The surface this binder covers is made mostly of helices, with short loops between them, and it mixes hydrophobic side chains with polar and charged ones. It belongs to a LuxR family regulatory protein from Actinomycetes, and the sequence used may be just one domain.

The target: MTEREREVLSLIARGLSNKEICDHLHVGHGTVKTHIGHLLAKLHARDRAQLVIAAYESNLVQPRRRFGTLPAE

The starting nanobody: QVQLVESGGGLVQAGGSLRLSCTASGYLSNVAFQAWYRQAPGKERELVAAILRNDIILYADSVKGRFTISRDNTKNTVSLQMDSLKPEDTAVYYCNAVRADEDPYDPDTFWGQGTQVTVSS

Here is the predicted structure of the unmutated complex.
């Protein structure tokens, strides 16, 4: 996963739309969609919800923060 | 065109409770997930709770055990029950929905305008 892809993933996890990501990173809509396509493939995600889960489970957005998608015990 | 409308925010004493509701107007089917986010002044917007189409529920660690997300598909409503509120829960709370559309690269994403929650000590 590239640095730019990690950046895009963190913004997705914070709830930014593609348009907001474009504005935040100063890139075109097609560029954002390309990064999302790579993220979906690399993280084996079917949709944006799976990307949000992946970002929070990896602590990409918040150090020490995690979500309990499944019981650990 | 779908619009999300939040309600239930307000001022509450620490230890109190609030129930937020988010109602979708119009056609909102085939949803990948629905969520509540919050943003306090000077902070980044953060996920509070989410409910996915396969009924997996996620909570931020900071609210786990205190907040409960629920969904009523017959009323197109997602609710957030907030118990044992603390001053650090003070924020604007935003309702969010993301569709599982034909285009997973740029899915339809919907936000409410936000509702203020203020918890006084």
């Amino acid at each position: 996963m590239t640095e730019r892809e990690r950046e895009v993933l963190s913004l997705i996890a914070r709830g930014l739309s593609n348009k907001e990501i474009c504005d935040h990173l100063h890139v075109g809509h097609g560029t954002v969609k390309t990064h999302i396509g790579h993220l979906l493939a690399k993280l084996h995600a079917r949709d944006r919800a799976q990307l949000v889960i992946a970002a929070y489970e990896s602590n990409l957005v918040q150090p020490r923060r995690r979500f309990g998608t499944l019981p650990a015990e | 065109q779908v619009q999300l409308v939040e309600s239930g925010g307000g001022l509450v004493q620490a230890g109190g409770s609030l129930r937020l509701s988010c109602t979708a107007s119009g056609y909102l089917s085939n949803v990948a997930f629905q969520a509540w986010y919050r943003q306090a002044p000077g902070k980044e917007r953060e996920l509070v709770a989410a409910i996915l189409r396969n009924d997996i529920i996620l909570y931020a660690d900071s609210v786990k055990g205190r907040f409960t997300i629920s969904r009523d598909n017959t009323k197109n409503t997602v609710s957030l029950q907030m118990d044992s509120l603390k001053p650090e829960d003070t924020a604007v709370y935003y309702c969010n929905a993301v569709r599982a559309d034909e285009d997973p690269y740029d899915p339809d994403t919907f936000w409410g305008q936000g509702t203020q929650v203020t918890v006084s000590s």

Every structure and outcome here is a computed prediction, and none comes from an experiment. Residues are numbered sequentially along each chain, with no antibody numbering scheme. Each variant is built on the best design so far, the template, and compared with it.

The first variant has leucine in place of Phe33 in the binder's CDR1 and serine in place of Asn54 in CDR2. The starting design has no reliable docked position, so neither old residue has known partners. The pair is predicted to be neutral. The model still cannot place the nanobody, and the template stays.

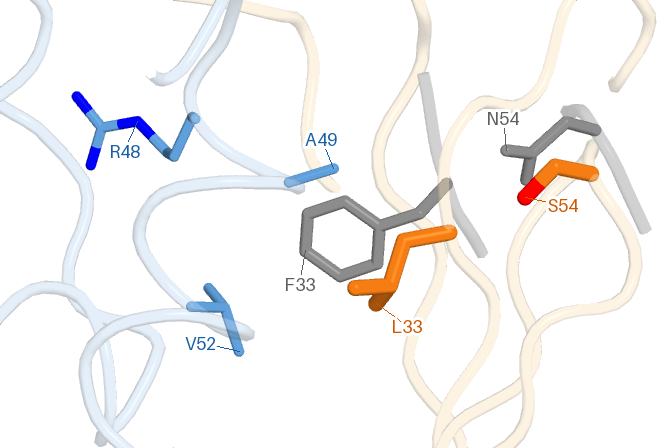
Leucine in place of Phe33 and serine in place of Asn54, with target Arg48, Ala49 and Val52; in close-ups, old side chains are gray, new ones orange and target residues blue. The close-ups each come from a single predicted structure, whose polar contacts are dashed; the text counts only contacts that most of the models share.

Over in CDR3, a variant puts leucine in place of Tyr105 and glutamine in place of Thr109, again with no earlier contacts to go on. It is a better predicted binder and becomes the template. The nanobody now settles into position: Leu105 rests against the target's Lys33 and Ile36 and hydrogen-bonds through its backbone to Asn18, while Gln109 grazes the target's Gly15, Leu16, Ser17 and Arg48. Leucine plausibly suits the nonpolar stem of that lysine, though either mutation could be responsible.

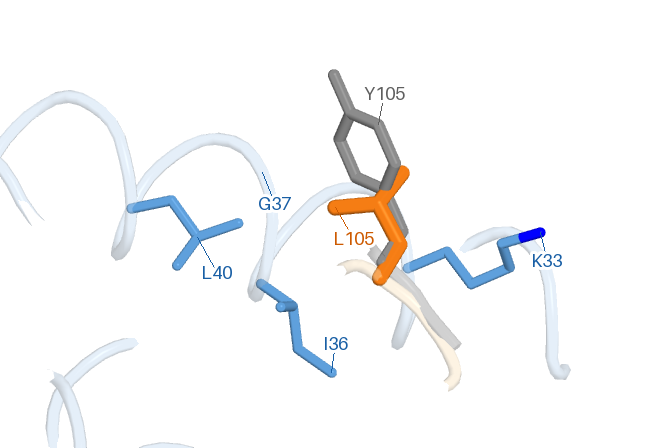
Leucine in place of Tyr105, with target Lys33, Ile36, Gly37 and Leu40.

Next come tryptophan in place of Asn54, which brushes the target's Arg46, and glutamate in place of Pro107, which lies against the target's Arg48. Computed binding goes down, and the nanobody again lacks a dependable pose. Proline's ring may be bracing CDR3, or the bulky tryptophan may not fit.

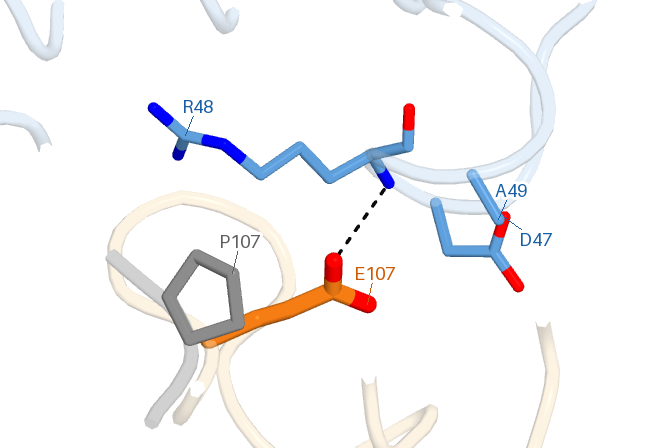
Glutamate in place of Pro107, with target Asp47, Arg48 and Ala49.

Leucine in place of Phe33 returns, now with tyrosine in place of Ile56 in CDR2. Phe33 sits on the target's Ala49 and Val52, and Ile56 has no lasting contact. The modelled interaction gets stronger, and both mutations are carried forward. The pose shifts, with Leu33 keeping the same partners and Tyr56 reaching the target's Ile53 and Glu57. Its hydroxyl can donate a hydrogen bond to that glutamate, a likely contributor to the gain.

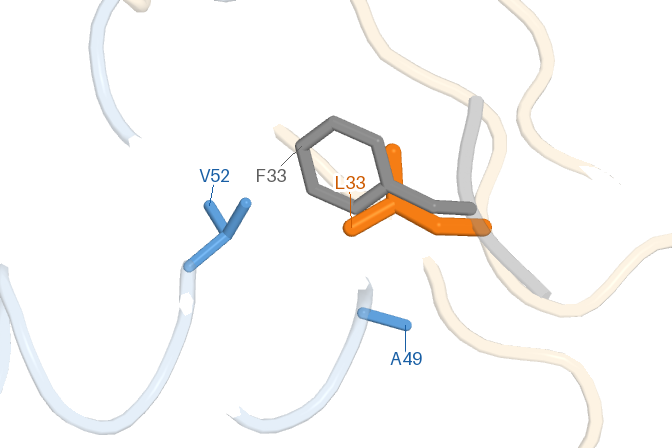
Leucine in place of Phe33, with target Ala49 and Val52.

In CDR3, isoleucine goes in place of Val98, which contacts the target's Arg48, and serine in place of Pro104, which contacts the target's Leu40. This is predicted to be beneficial, and the template takes both. Ile98 stays on Arg48, but Ser104 makes no stable contact, the binder's Asp103 loses a salt bridge to target Lys33, and Leu105 leaves Ile36. The contacts don't explain the improvement; isoleucine may simply cover the arginine's stem better.

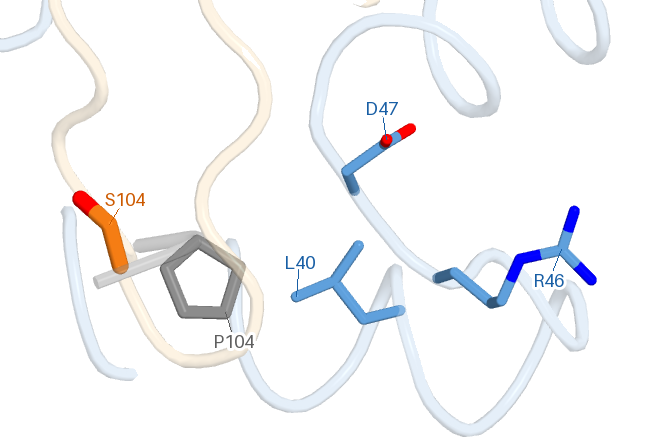
Serine in place of Pro104, with target Leu40, Arg46 and Asp47.

The next variant carries arginine in place of Ala32, a CDR1 residue skimming the target's Asp47 and Ala49, and aspartate in place of Pro107, which leans on Arg48. It is a poorer predicted binder. Arg32 forms a salt bridge with Asp47 but also approaches the like-charged target Arg46. Asp107 contacts the target's Ser17, Asn18 and Arg48 and bonds to the Asn18 backbone, while the binder's Asp106 loses its hold on Asn18. Either the repulsion or that exchange could outweigh some added packing elsewhere.

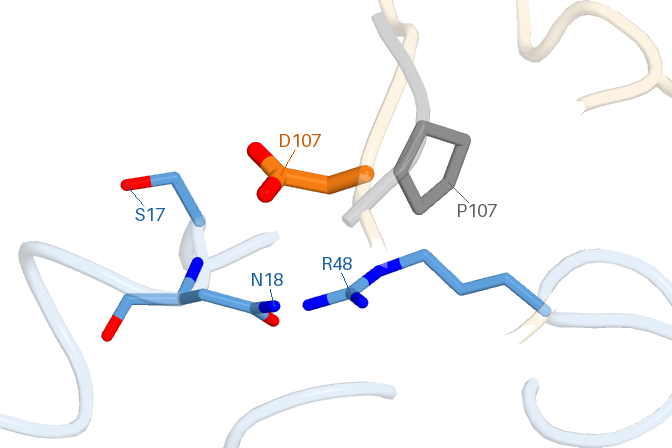
Aspartate in place of Pro107, with target Ser17, Asn18 and Arg48.

Aspartate in place of Pro107, on Arg48, is then paired with glycine in place of Asn54, which has no regular partner in this template. The combination is predicted to be deleterious. Gly54 stays clear of the target, and Asp107 again takes over Asn18 from Asp106, which now pairs with target Lys33. The new hydrogen bonds may only be replacing an arrangement that works better.

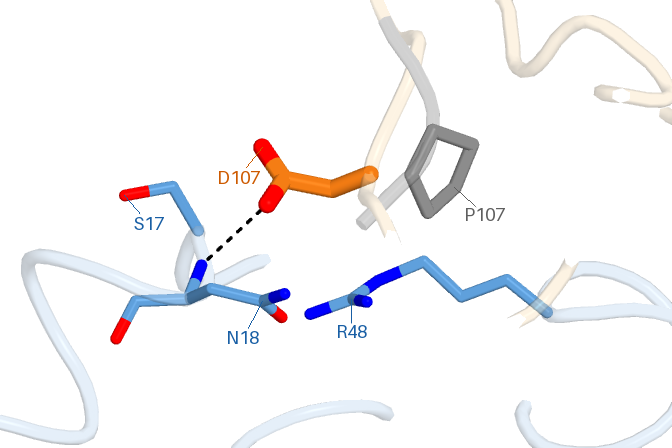
Aspartate in place of Pro107, with target Ser17, Asn18 and Arg48.

Another variant combines aspartate in place of Pro107 with valine in place of Leu58, a CDR2 residue nestled against the target's Ile53 and Tyr56. Computed binding goes down sharply. CDR3 rearranges much as before, and the shorter Val58 reaches Ile53 but no longer the target's tyrosine. Since the other Asp107 variants lose less, that missing hydrophobic contact probably adds to the cost.

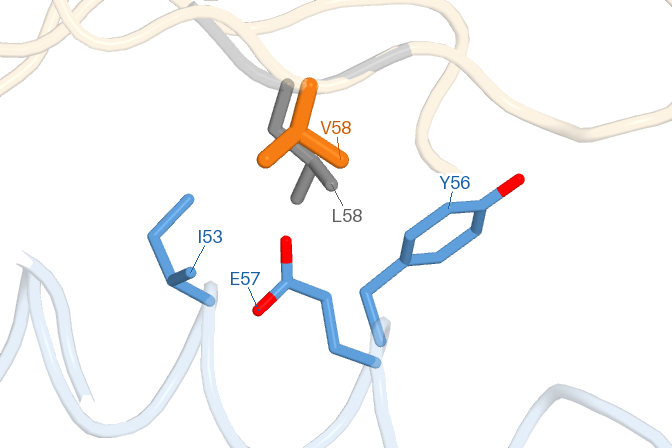
Valine in place of Leu58, with target Ile53, Tyr56 and Glu57.

Arginine in place of Ala32, at the edge of target Asp47 and Ala49, now comes with glycine in place of Asp55, a CDR2 residue with no steady partner. The result is predicted to be neutral, so the template is unchanged. Arg32 bridges to Asp47, this time without crowding Arg46, and the binder's Asp103 regains target Lys33. Exposed salt bridges often add little, perhaps because water already satisfies both charges.

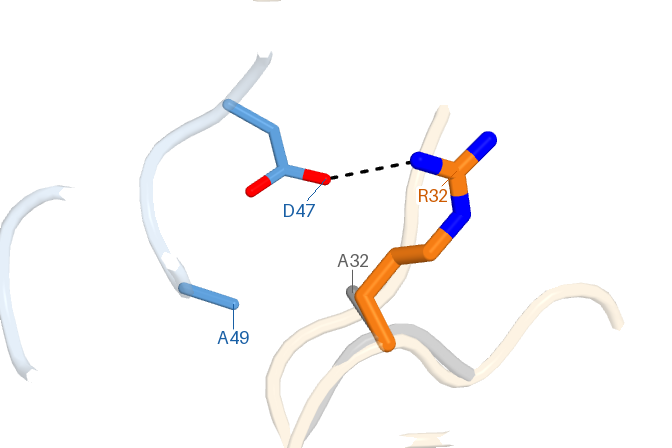
Arginine in place of Ala32, with target Asp47 and Ala49.

Aspartate in place of Arg53 and glycine in place of Asn54 change two CDR2 residues that make no consistent contact with the target. The modelled interaction gets weaker. Neither new residue engages the target either, so contacts offer no explanation. The reversed charge or a floppier loop might matter.

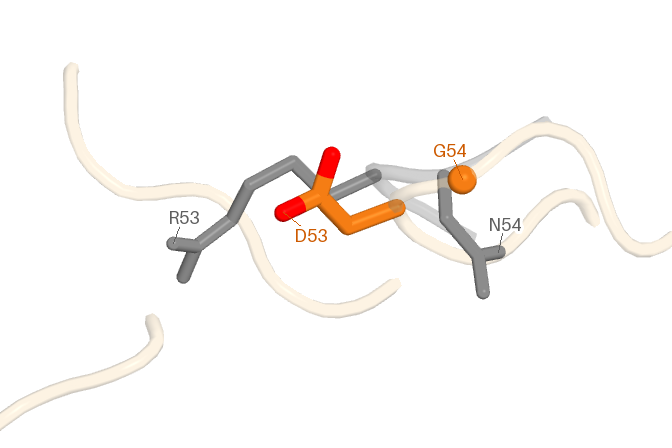
Aspartate in place of Arg53 and glycine in place of Asn54, with no target residue near enough to draw.

Threonine in place of Leu28, a CDR1 residue off the interface, accompanies tyrosine in place of Leu105, which touches target Lys33 and bonds through its backbone to Asn18. Together they are predicted to be harmful. Tyr105 spreads over Lys33, Ile36 and Gly37 and adds a backbone hydrogen bond to Arg48, but neighbouring Asp106 loses its bond to Asn18. The larger ring may gain contacts at the price of displacing the loop.

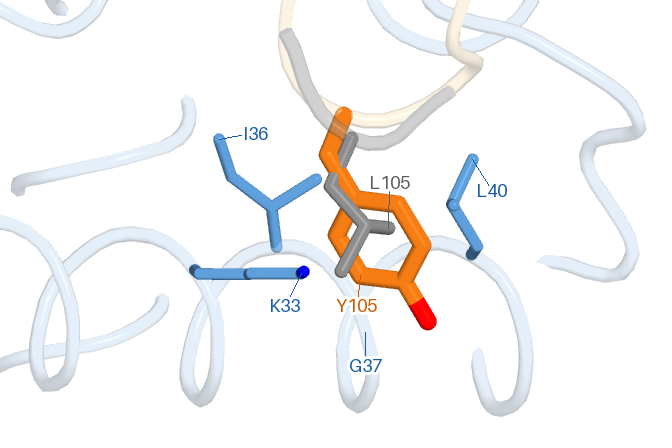
Tyrosine in place of Leu105, with target Lys33, Ile36, Gly37 and Leu40.

Then come valine in place of Leu33, which covers the target's Ala49 and Val52, and alanine in place of the binder's Tyr56, which hydrogen-bonds to Glu57. This is a much poorer predicted binder. Val33 retains only Ala49, and Ala56 falls short of the target. Both side chains appear too small for their sites, although their shares of the loss can't be separated.

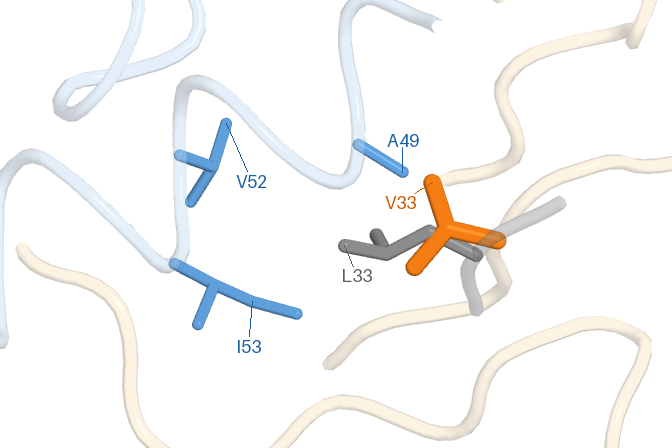
Valine in place of Leu33, with target Ala49, Val52 and Ile53.

A further variant has tyrosine in place of Leu33, on Ala49 and Val52, and asparagine in place of Asp106, which touches and hydrogen-bonds to target Asn18. The modelled interaction gets far weaker. Both new residues keep the old partners, so the contacts leave the drop unexplained. Tyrosine's hydroxyl may be unwelcome on a hydrophobic patch, or the aspartate's charge may be useful near the target's Lys33.

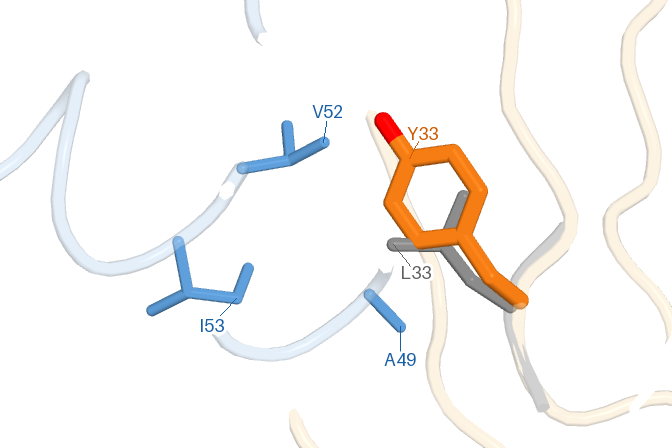
Tyrosine in place of Leu33, with target Ala49, Val52 and Ile53.

Phenylalanine in place of the binder's Tyr56 removes the hydroxyl available to target Glu57, while glycine in place of Pro107 removes the ring resting on Arg48. The pair is predicted to be strongly deleterious. Phe56 only grazes Glu57, Gly107 loses touch with the target, and Leu105 comes away from Lys33. A lost hydrogen bond and a slacker CDR3 are both plausible causes.

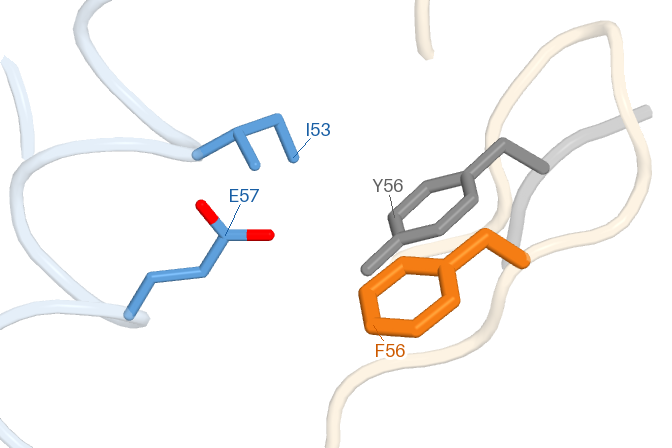
Phenylalanine in place of Tyr56, with target Ile53 and Glu57.

Tyrosine in place of Leu105, beside target Lys33 and Asn18, appears again, with asparagine in place of Gln109, which lightly touches the target's Gly15 to Ser17 and Arg48. Computed binding goes down a long way. Tyr105 extends as far as Leu40 and Asn109 bonds to the Gly15 backbone, yet Asp106 once more loses its hydrogen bond to Asn18. The drop exceeds that of the earlier Tyr105 variant, hinting that shortening Gln109 carries its own cost.

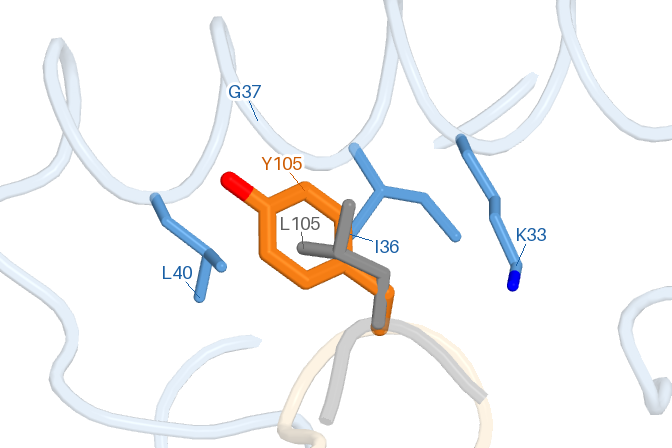
Tyrosine in place of Leu105, with target Lys33, Ile36, Gly37 and Leu40.

Glycine in place of Ala32 and serine in place of Gln109 trim two light contacts, the first with target Asp47 and Ala49, the second with the Gly15 loop and Arg48. The variant is a poorer predicted binder. Gly32 just brushes Ala49, and Ser109 has no stable partner. Even glancing contacts may help, or glycine may loosen CDR1.

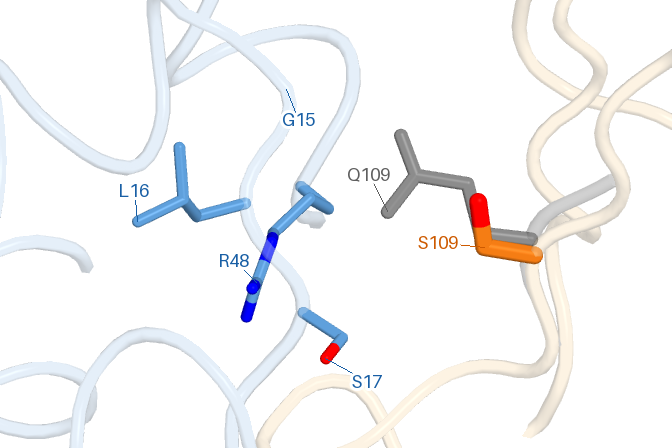
Serine in place of Gln109, with target Gly15, Leu16, Ser17 and Arg48.

In CDR2, isoleucine goes in place of Leu52 and threonine in place of Leu58. Both leucines lie on the target's Ile53, and Leu58 also meets the target's Tyr56. The change is predicted to be harmful. Both replacements keep Ile53, but Thr58 trades the tyrosine for a hydrogen bond to Glu57. As with valine, a short, branched side chain seems unable to span this patch.

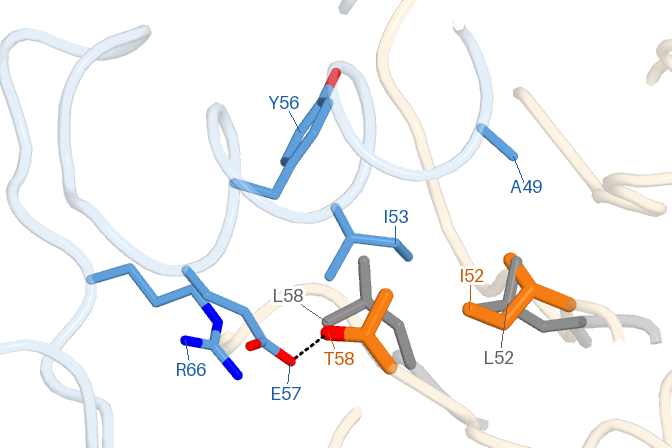
Threonine in place of Leu58 and isoleucine in place of Leu52, with target Ala49, Ile53, Tyr56, Glu57 and Arg66.

Histidine in place of Leu58, on target Ile53 and Tyr56, is combined with phenylalanine in place of Asp106, the partner of target Asn18. The modelled interaction gets much weaker. His58 keeps both neighbours, though it is more polar than leucine. Phe106 lies against the target's Asn18, His29 and Lys33 but has neither a charge nor a hydrogen-bonding side chain. Each site may be getting the wrong kind of chemistry.

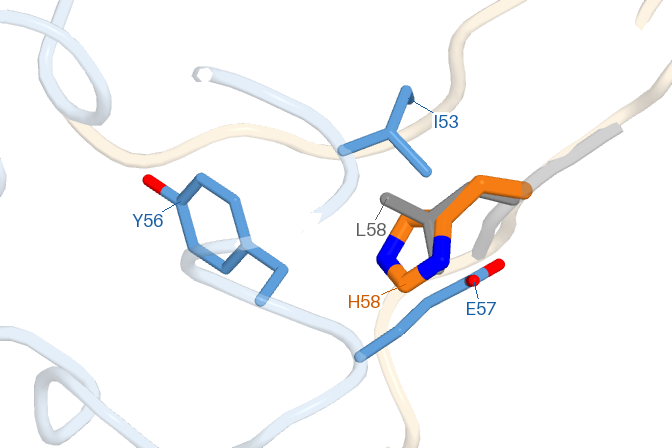
Histidine in place of Leu58, with target Ile53, Tyr56 and Glu57.

Lysine in place of Leu105, next to target Lys33 and Asn18, comes with alanine in place of Gln109, beside the Gly15 loop and Arg48. Computed binding goes down steeply. Lys105 keeps the backbone bond to Asn18 and contacts Lys33 and Ile36, while Ala109 no longer engages the target. A positive charge next to the target's lysine may be unfavorable, and the glutamine's reach is gone too.

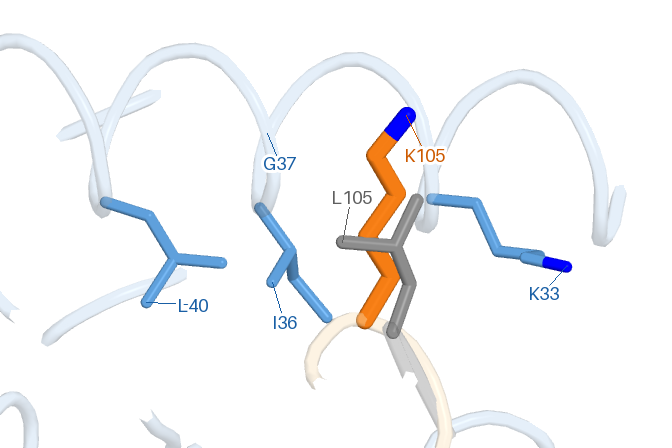
Lysine in place of Leu105, with target Lys33, Ile36, Gly37 and Leu40.

The best design overall is the template that carries Leu33, Tyr56, Ile98, Ser104, Leu105 and Gln109. It is a far better predicted binder than the start, with moderate confidence in its modelled interface.

Its sequence: QVQLVESGGGLVQAGGSLRLSCTASGYLSNVALQAWYRQAPGKERELVAAILRNDYILYADSVKGRFTISRDNTKNTVSLQMDSLKPEDTAVYYCNAIRADEDSLDPDQFWGQGTQVTVSS

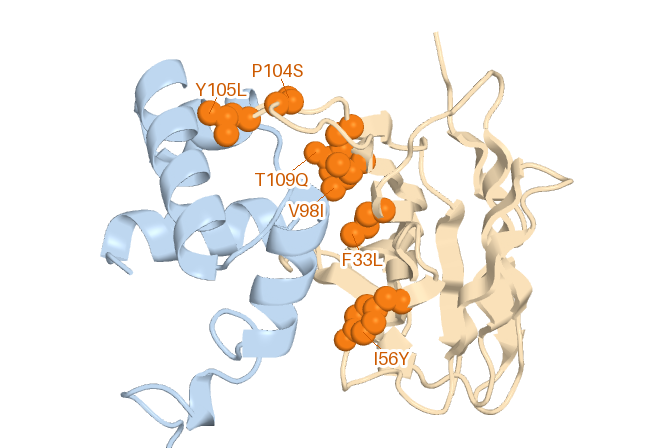
The whole final complex, with the target pale blue, the binder pale orange and side chains that differ from the start as orange spheres.

What the predictions favor on this target begins with hydrophobic cover for one helix: binder Leu33 on Ala49 and Val52, Leu52 on Ile53, and Leu58 across Ile53 and the target's Tyr56. The binder's own Tyr56 adds a hydrogen bond to Glu57. In CDR3, the models prefer nonpolar Ile98 and Pro107 against Arg48, leucine at 105 beside Lys33, aspartate at 106 bonding to Asn18, and a long glutamine at 109.

The framework, which these variants leave untouched, also carries part of the modelled interface. Binder Tyr37, Glu44, Arg45 and Trp111 gather around the target's Ala13 to Gly15, with Glu44 forming a salt bridge to Arg14, and binder Leu47 holds the target's Tyr56.

Because mutations come in pairs, the cautions are inferences. The predictions argue against replacing Pro107, shortening Gln109 or removing the hydroxyl at 56. They also disfavor shorter or more polar residues at 33 and 58, tyrosine or lysine at 105, losing the charge at 106, and new contacts that pull Asp106 off the target's Asn18.